The starting design was a 90-residue helical minibinder that rested its second and third helices against the target, a SnoaL-like domain protein from Planctomycetota. All structures and binding effects here were computed, and none was measured experimentally.

Target sequence: MKQYQFIDGLSPAIDTMVTKNVIDFLDEDCILQPGNATPVRGHAAITEVFDNLYAQIQSIKHNIIDDFAVNNSAVYRGTVTYKRFDGSLLTVPFCDVFKIKNNLISEYNIYIDWHQLFVA

Starting binder: NKKKEAAEEFEKYASELLRILSKLIEAAKKKGASPSYIEFLQNLKNAVEYAVEKLLSGDVSEEELRQAAEAFKNATKRQKRRKKKVEKRN

Modelled complex:
Amino acid sequence: MKQYQFIDGLSPAIDTMVTKNVIDFLDEDCILQPGNATPVRGHAAITEVFDNLYAQIQSIKHNIIDDFAVNNSAVYRGTVTYKRFDGSLLTVPFCDVFKIKNNLISEYNIYIDWHQLFVA
Amino acid sequence: NKKKEAAEEFEKYASELLRILSKLIEAAKKKGASPSYIEFLQNLKNAVEYAVEKLLSGDVSEEELRQAAEAFKNATKRQKRRKKKVEKRN
């Protein structure tokens, strides 16, 4: 049986572009590592990160290829496709490493190269 | 034709989004938001302006125009909420 099956819902929640749907997966003291940016802590700071991402794109779609779990950690990897406001698409690989506490995400480590999203 | 109608609908929602972004920028300035936050909002407005130019001048389908129109309609709702949040800051 798959451990931490609730995390399967995270990528679809992100793809709704409704930040609250993502925040509901997160512990109140969750630490988000958004790529190589400075980590942020807590629902308010993480909300701002997702609100700023969603402000810059038309749509986002995850395609999960593999997931694993060991102890209180889970790893999800695949590709994510962003649609810019001009309709152009960007697909990049990603890997998320999660720590879980009380059936909520306590660490959310996103390994992705976003630099191409922010150039025309 | 239907593509012309889709382009007109897209322009309607694009104009509304740009109007809201302008108001958001002014609200953020009035509330003393950081220069980097103001720059972020200005860059967002510029990206929307660029997208309008590209989508209306490019060879895009009716469906692409309708999808962009819907995205801009939803983005307007998000920016209206952001504007209210900015206006409530002390």
């Amino acid at each position: 049986m798959k451990q931490y099956q609730f995390i399967d819902g995270l990528s679809p929640a992100i793809d709704t572009m409704v930040t609250k749907n993502v925040i509901d997966f997160l512990d109140e003291d969750c630490i988000l590592q958004p790529g190589n940016a400075t980590p942020v802590r807590g629902h308010a700071a993480i909300t701002e990160v997702f609100d700023n991402l969603y402000a810059q794109i038309q749509s986002i779609k995850h395609n999960i290829i593999d997931d694993f779990a060991v102890n209180n950690s889970a790893v999800y990897r695949g590709t994510v496709t962003y649609k810019r406001f001009d309709g152009s698409l960007l697909t990049v690989p990603f890997c998320d490493v999660f720590k879980i506490k009380n059936n909520l995400i306590s660490e959310y480590n996103i390994y992705i190269d976003w630099h191409q999203l922010f150039v025309a | 034709n239907k593509k012309k109608e889709a382009a007109e609908e897209f322009e309607k929602y694009a104009s509304e989004l740009l109007r809201i972004l302008s108001k958001l920028i002014e609200a953020a300035k009035k509330k003393g938001a950081s220069p980097s936050y103001i720059e972020f909002l200005q860059n967002l407005k510029n990206a929307v302006e660029y997208a309008v130019e590209k989508l209306l001048s490019g060879d895009v389908s009716e469906e692409e125009l309708r999808q962009a129109a819907e995205a801009f309609k939803n983005a307007t709702k998000r920016q209206k909420r952001r504007k209210k949040k900015v206006e409530k800051r002390n």

Along binder helix 2, Phe40 lay against target Asn52 and Gln56, and Leu44 against Ala55 and Gln56. Binder Val48, Ala51, Lys54 and Leu55 covered the target's Phe85–Asp86 loop. From helix 3, Ala71 met target Gln58 and Phe72 met Phe85, while Gln67 and Arg82 hydrogen-bonded to target Lys83 and Asn52, respectively.

In round 1, Q67E was predicted to be a strongly affinity-enhancing change. The hydrogen bond to target Lys83 became a salt bridge, and binder Ala75 gained contact with target Phe85. Glutamate has glutamine's reach plus a negative charge, which probably suited the lysine. This variant became the parent sequence.

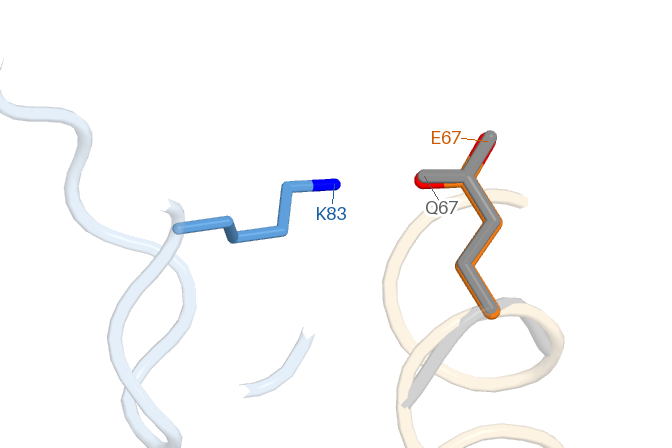
Q67E beside target Lys83, with the old side chain gray, the new one orange and target residues blue. Only one of the repeated predictions is pictured each time, with dashes for its possible hydrogen bonds; the text counts only contacts that most of the models share.

In round 2, L55K with R78H was expected to weaken binding greatly. Binder Leu55 had rested on target Asp86, and Arg78 had grazed target Met17, Tyr54 and Ile57. The variant could not be placed reliably, and neither mutation could be blamed alone.

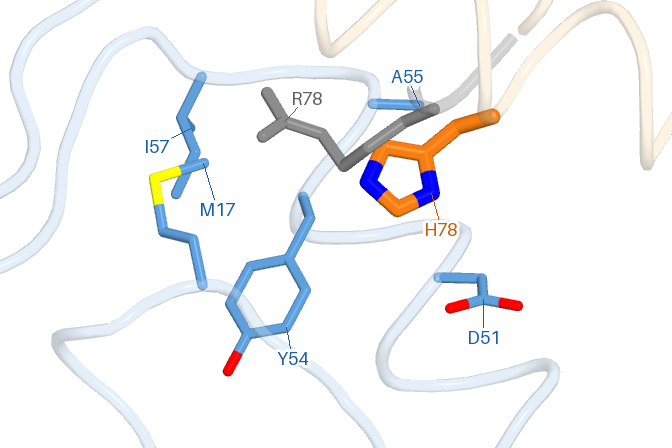
R78H near target Met17, Tyr54 and Ile57.

Round 3 tested F40K, and in silico, affinity fell far below that of the parent sequence. No dependable pose emerged. A flexible, charged lysine was probably a poor substitute for the flat ring covering target Asn52 and Gln56.

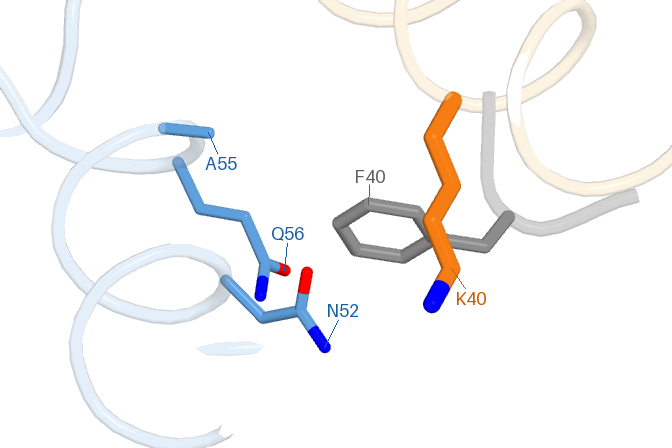
F40K near target Asn52, Ala55 and Gln56.

Round 4's L44A variant was severely impaired in modelled binding. Alanine still touched target Ala55 but no longer reached Gln56, which binder Phe40 also lost. New contacts with target Glu48, Asp51 and Phe85 did not compensate, suggesting that leucine's bulk mattered here.

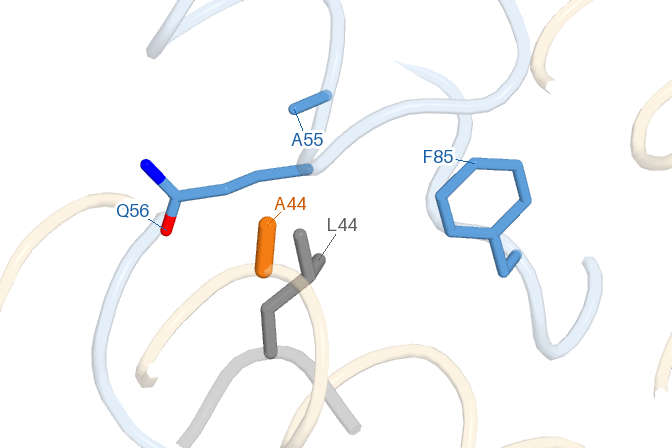
L44A near target Ala55, Gln56 and Phe85.

With L44V, K54Q and A71M in round 5, the binder was predicted to bind far less tightly. Its placement was uncertain. Valine shortened the side chain facing target Ala55, glutamine removed the charge that paired with target Asp86 in the parent sequence, and methionine added bulk by target Gln58. Any of these could have hurt.

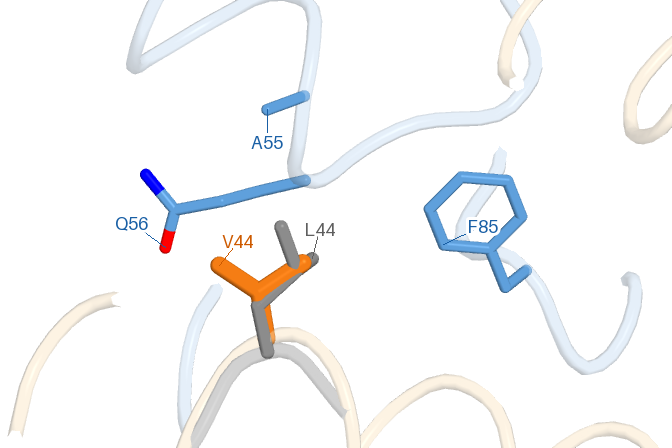
L44V overlaid on the earlier pose, near target Ala55, Gln56 and Phe85.

In round 6's Q79N variant, the binder's computed hold on the target was much weaker. No reliable pose was found, although Gln79, on binder helix 3, had only brushed target Ala55. That contact did not explain so large a loss.

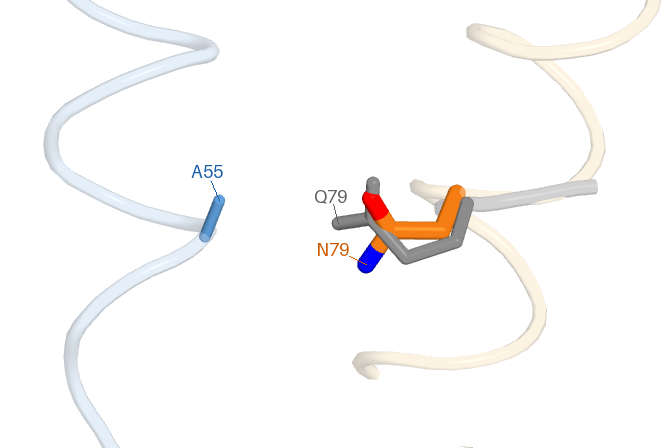
Q79N overlaid on the earlier pose, beside target Ala55.

In round 7, L44S, K54H and A68Y together were predicted to be sharply affinity-reducing. The complex was poorly defined. Possible causes were lost hydrophobic bulk at binder position 44, loss of the salt bridge to target Asp86, and a large ring where Ala68 had just reached target Gln58.

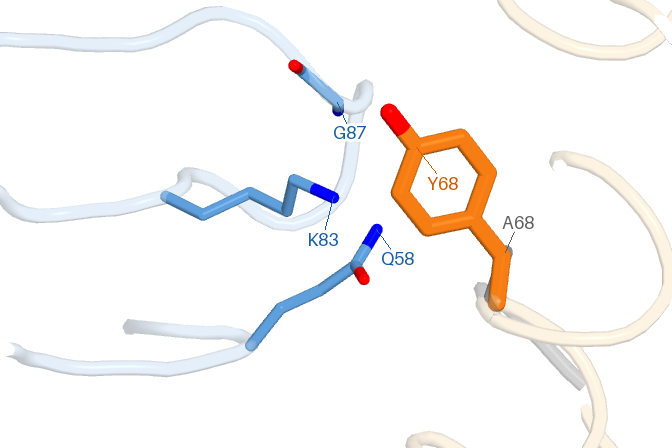
A68Y overlaid on the earlier pose, near target Gln58, Lys83 and Gly87.

Round 8's K54P, E67D and A71G were expected to weaken binding severely. No trustworthy pose remained. Proline and glycine both tend to destabilize helices, and the shorter aspartate may have struggled to reach target Lys83.

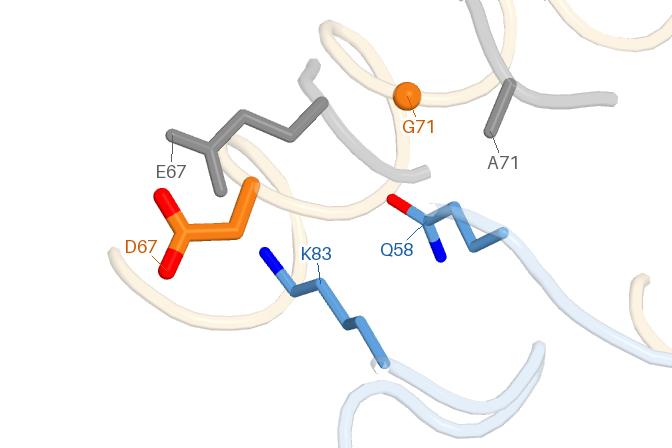
E67D and A71G near target Gln58 and Lys83.

Round 9 paired L55F with R78W, and computed affinity declined steeply. The variant had no settled placement. The aromatic rings may have crowded the target around Asp86 and Tyr54, respectively. The parent sequence still carried only Q67E.

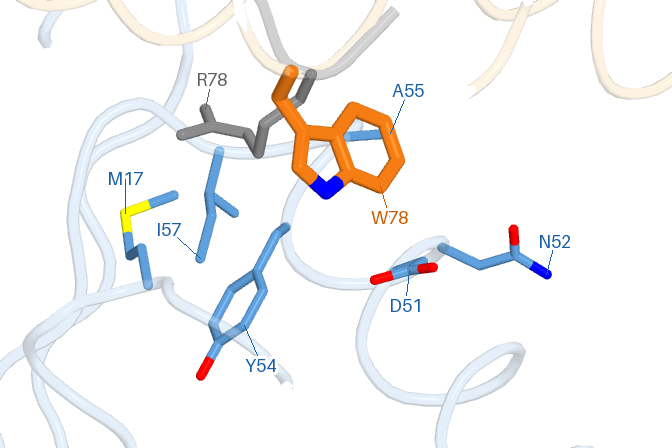
R78W overlaid on the earlier pose, near target Met17, Tyr54 and Ile57.

Round 10's L17Y and A47R variant showed improved binding in the model. Neither position had made steady target contact before. Tyr17 now reached from binder helix 1 to hydrogen-bond with the target's Ala55 backbone and lean on Phe85, while Arg47 hydrogen-bonded to target Gln56 and touched Phe118. Binder Arg82 traded its hydrogen bond to the target's Asp51 backbone for a salt bridge with that residue. The longer side chains apparently widened the interface, and both were kept.

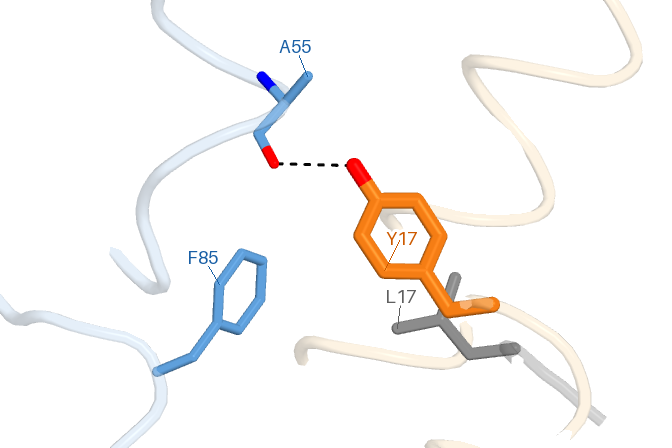
L17Y beside target Ala55 and Phe85.

With I20V, Y37F and F72L in round 11, the binder was predicted to bind more tightly. Leu72 sat against target Phe85 as phenylalanine had, position 20 stayed off the interface, and Phe37 grazed target Glu48 as well as Asn52. These contacts offered no clear explanation. All three mutations joined the parent sequence.

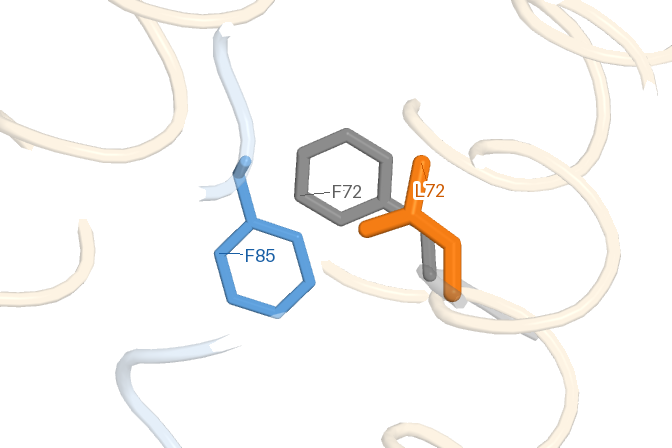
F72L beside target Phe85.

In round 12's K54R, Q79M and R81A variant, the modelled hold on the target was far weaker. No pose was convincing. Binder Lys54 had paired with target Asp86, Gln79 had skimmed target Ala55, and Arg81 had lacked a steady partner. Arginine preserved the charge at position 54, so the cause was unclear.

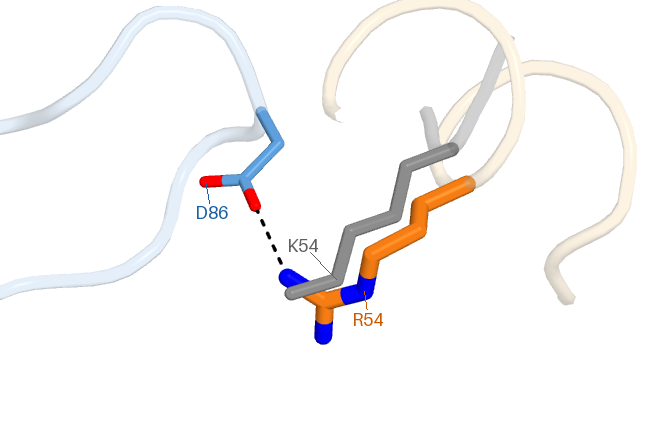
K54R beside target Asp86.

In round 13, I25E, Y50A and K85R together were predicted to be affinity-enhancing. Binder positions 25 and 50 stayed off the interface, but Arg85 formed a salt bridge with target Asp51 that lysine had not, and binder Arg89 paired with target Glu48. Packing of binder Val48 on target Phe85 and of Arg78 on target Tyr54 was lost. Better charge pairing along the acidic target helix may have outweighed this. All three were carried forward.

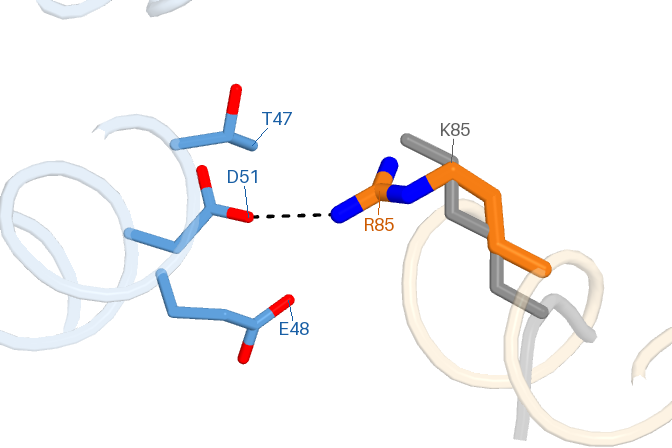
K85R near target Thr47, Glu48 and Asp51.

Round 14's F37W, A68S and Q79I were expected to weaken binding. Ser68 gained hydrogen bonds to target Gln58 and the Phe85 backbone. However, Ile79 lost glutamine's light contacts with target Asp51 and Ala55, Trp37 grazed only Asn52, and binder Arg89 lost its bridge to target Glu48. The added hydrogen bonds apparently did not cover the cost.

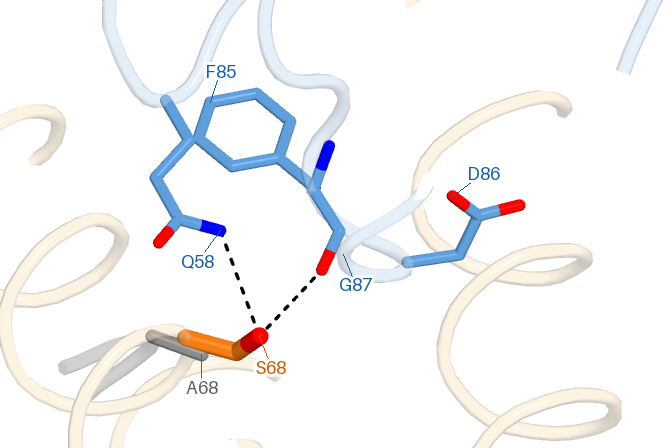
A68S near target Gln58, Phe85 and Asp86.

Round 15 combined Y17F and F37Y, and in silico, affinity declined relative to the parent sequence. Without the hydroxyl, binder residue 17 lost its hydrogen bond to the target's Ala55 backbone and only skimmed Phe85. Position 37 kept the same faint contacts, making Y17F the likelier cause, though it was not tested alone.

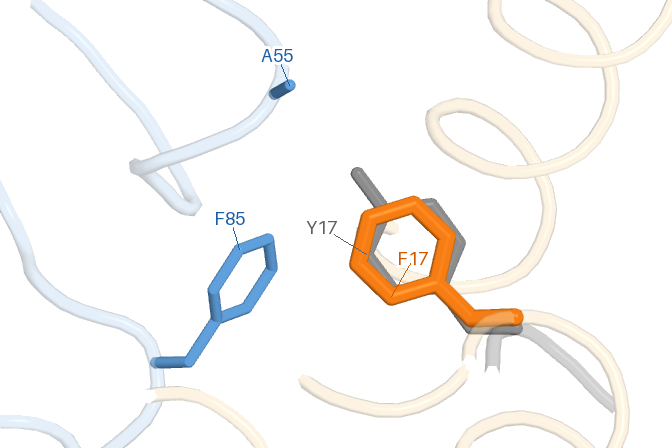
Y17F beside target Ala55 and Phe85.

Round 16's L55N and R78E variant was impaired in predicted binding. Asn55 exchanged leucine's packing against target Asp86 for a hydrogen bond to the Phe85 backbone. Glu78 lost the hydrogen bond that arginine by then made to the target's Tyr54 backbone, and its negative charge may have suited this acidic region poorly.

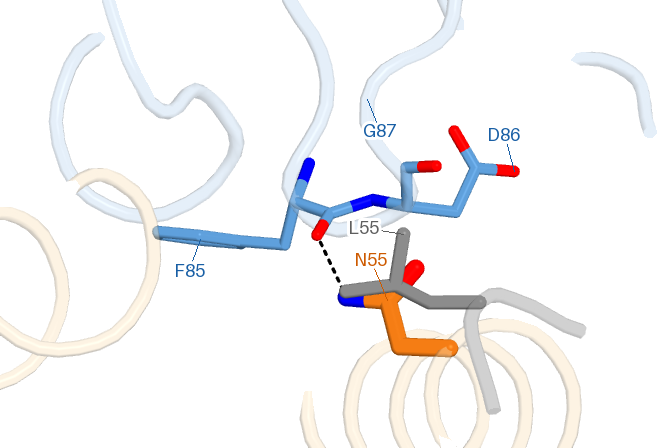
L55N near target Phe85, Asp86 and Gly87.

With R85V in round 17, the binder was predicted to bind about as tightly as before. The salt bridge to target Asp51 disappeared, suggesting that it contributed little and did not alone explain round 13. The parent sequence kept Arg85.

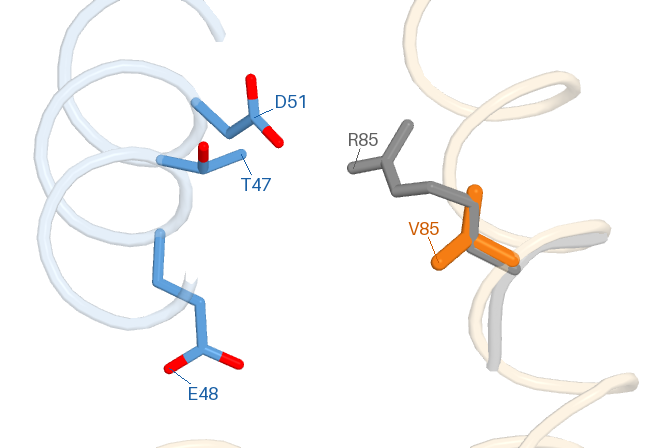
R85V near target Thr47, Glu48 and Asp51.

In round 18's F37M, L44F and L55I variant, the binder's computed hold was much weaker. Its position on the target was unresolved. Phenylalanine may have been too bulky against target Ala55 and Gln56, though the β-branched isoleucine by target Asp86 or the methionine at the rim could also have contributed.

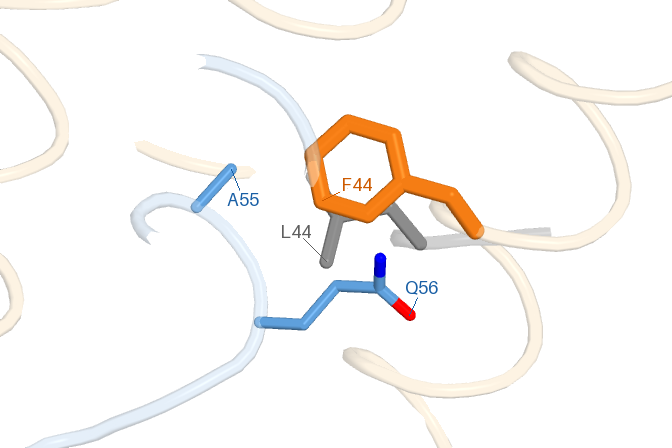
L44F beside target Ala55 and Gln56.

The best design came from round 13 and carried L17Y, I20V, I25E, Y37F, A47R, Y50A, Q67E, F72L and K85R. It had a confidently modelled interface and was predicted to bind far better than the start.

Final binder: NKKKEAAEEFEKYASEYLRVLSKLEEAAKKKGASPSFIEFLQNLKNRVEAAVEKLLSGDVSEEELREAAEALKNATKRQKRRKKRVEKRN

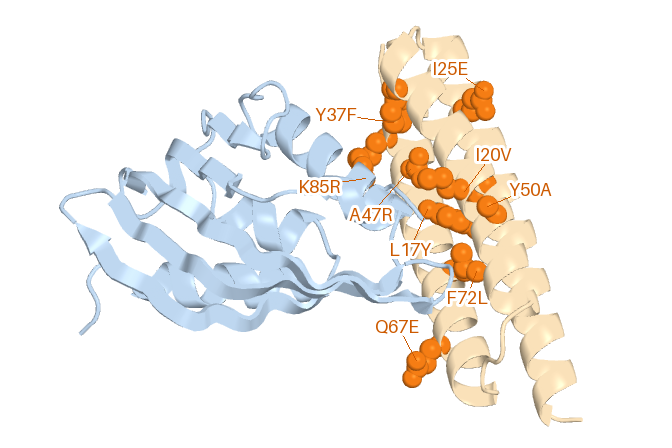
The final complex, with the target pale blue, the binder pale orange and side chains that differ from the start as orange spheres.

Overall, the predictions favored a hydrophobic center, with binder Phe40 and Leu44 over target Asn52, Ala55 and Gln56, and Ala51, Leu55 and Leu72 around the target's Phe85–Asp86 loop. Beside it, they favored long hydrogen-bond donors: Tyr17 and Arg78 to the target backbone, and Arg47 to target Gln56. Among charge pairs, binder Glu67 opposite target Lys83 had the clearest support. Binder Lys54 facing target Asp86, and Arg82 and Arg89 facing the target's Glu48–Asp51 patch, fitted the same pattern, whereas Arg85 appeared dispensable. The single mutations to avoid were F40K, L44A and, despite its faint contact, Q79N. Every variant replacing binder Leu44, Lys54, Leu55, Ala71 or Arg78 also lost predicted affinity, although most of that evidence came from combined mutations.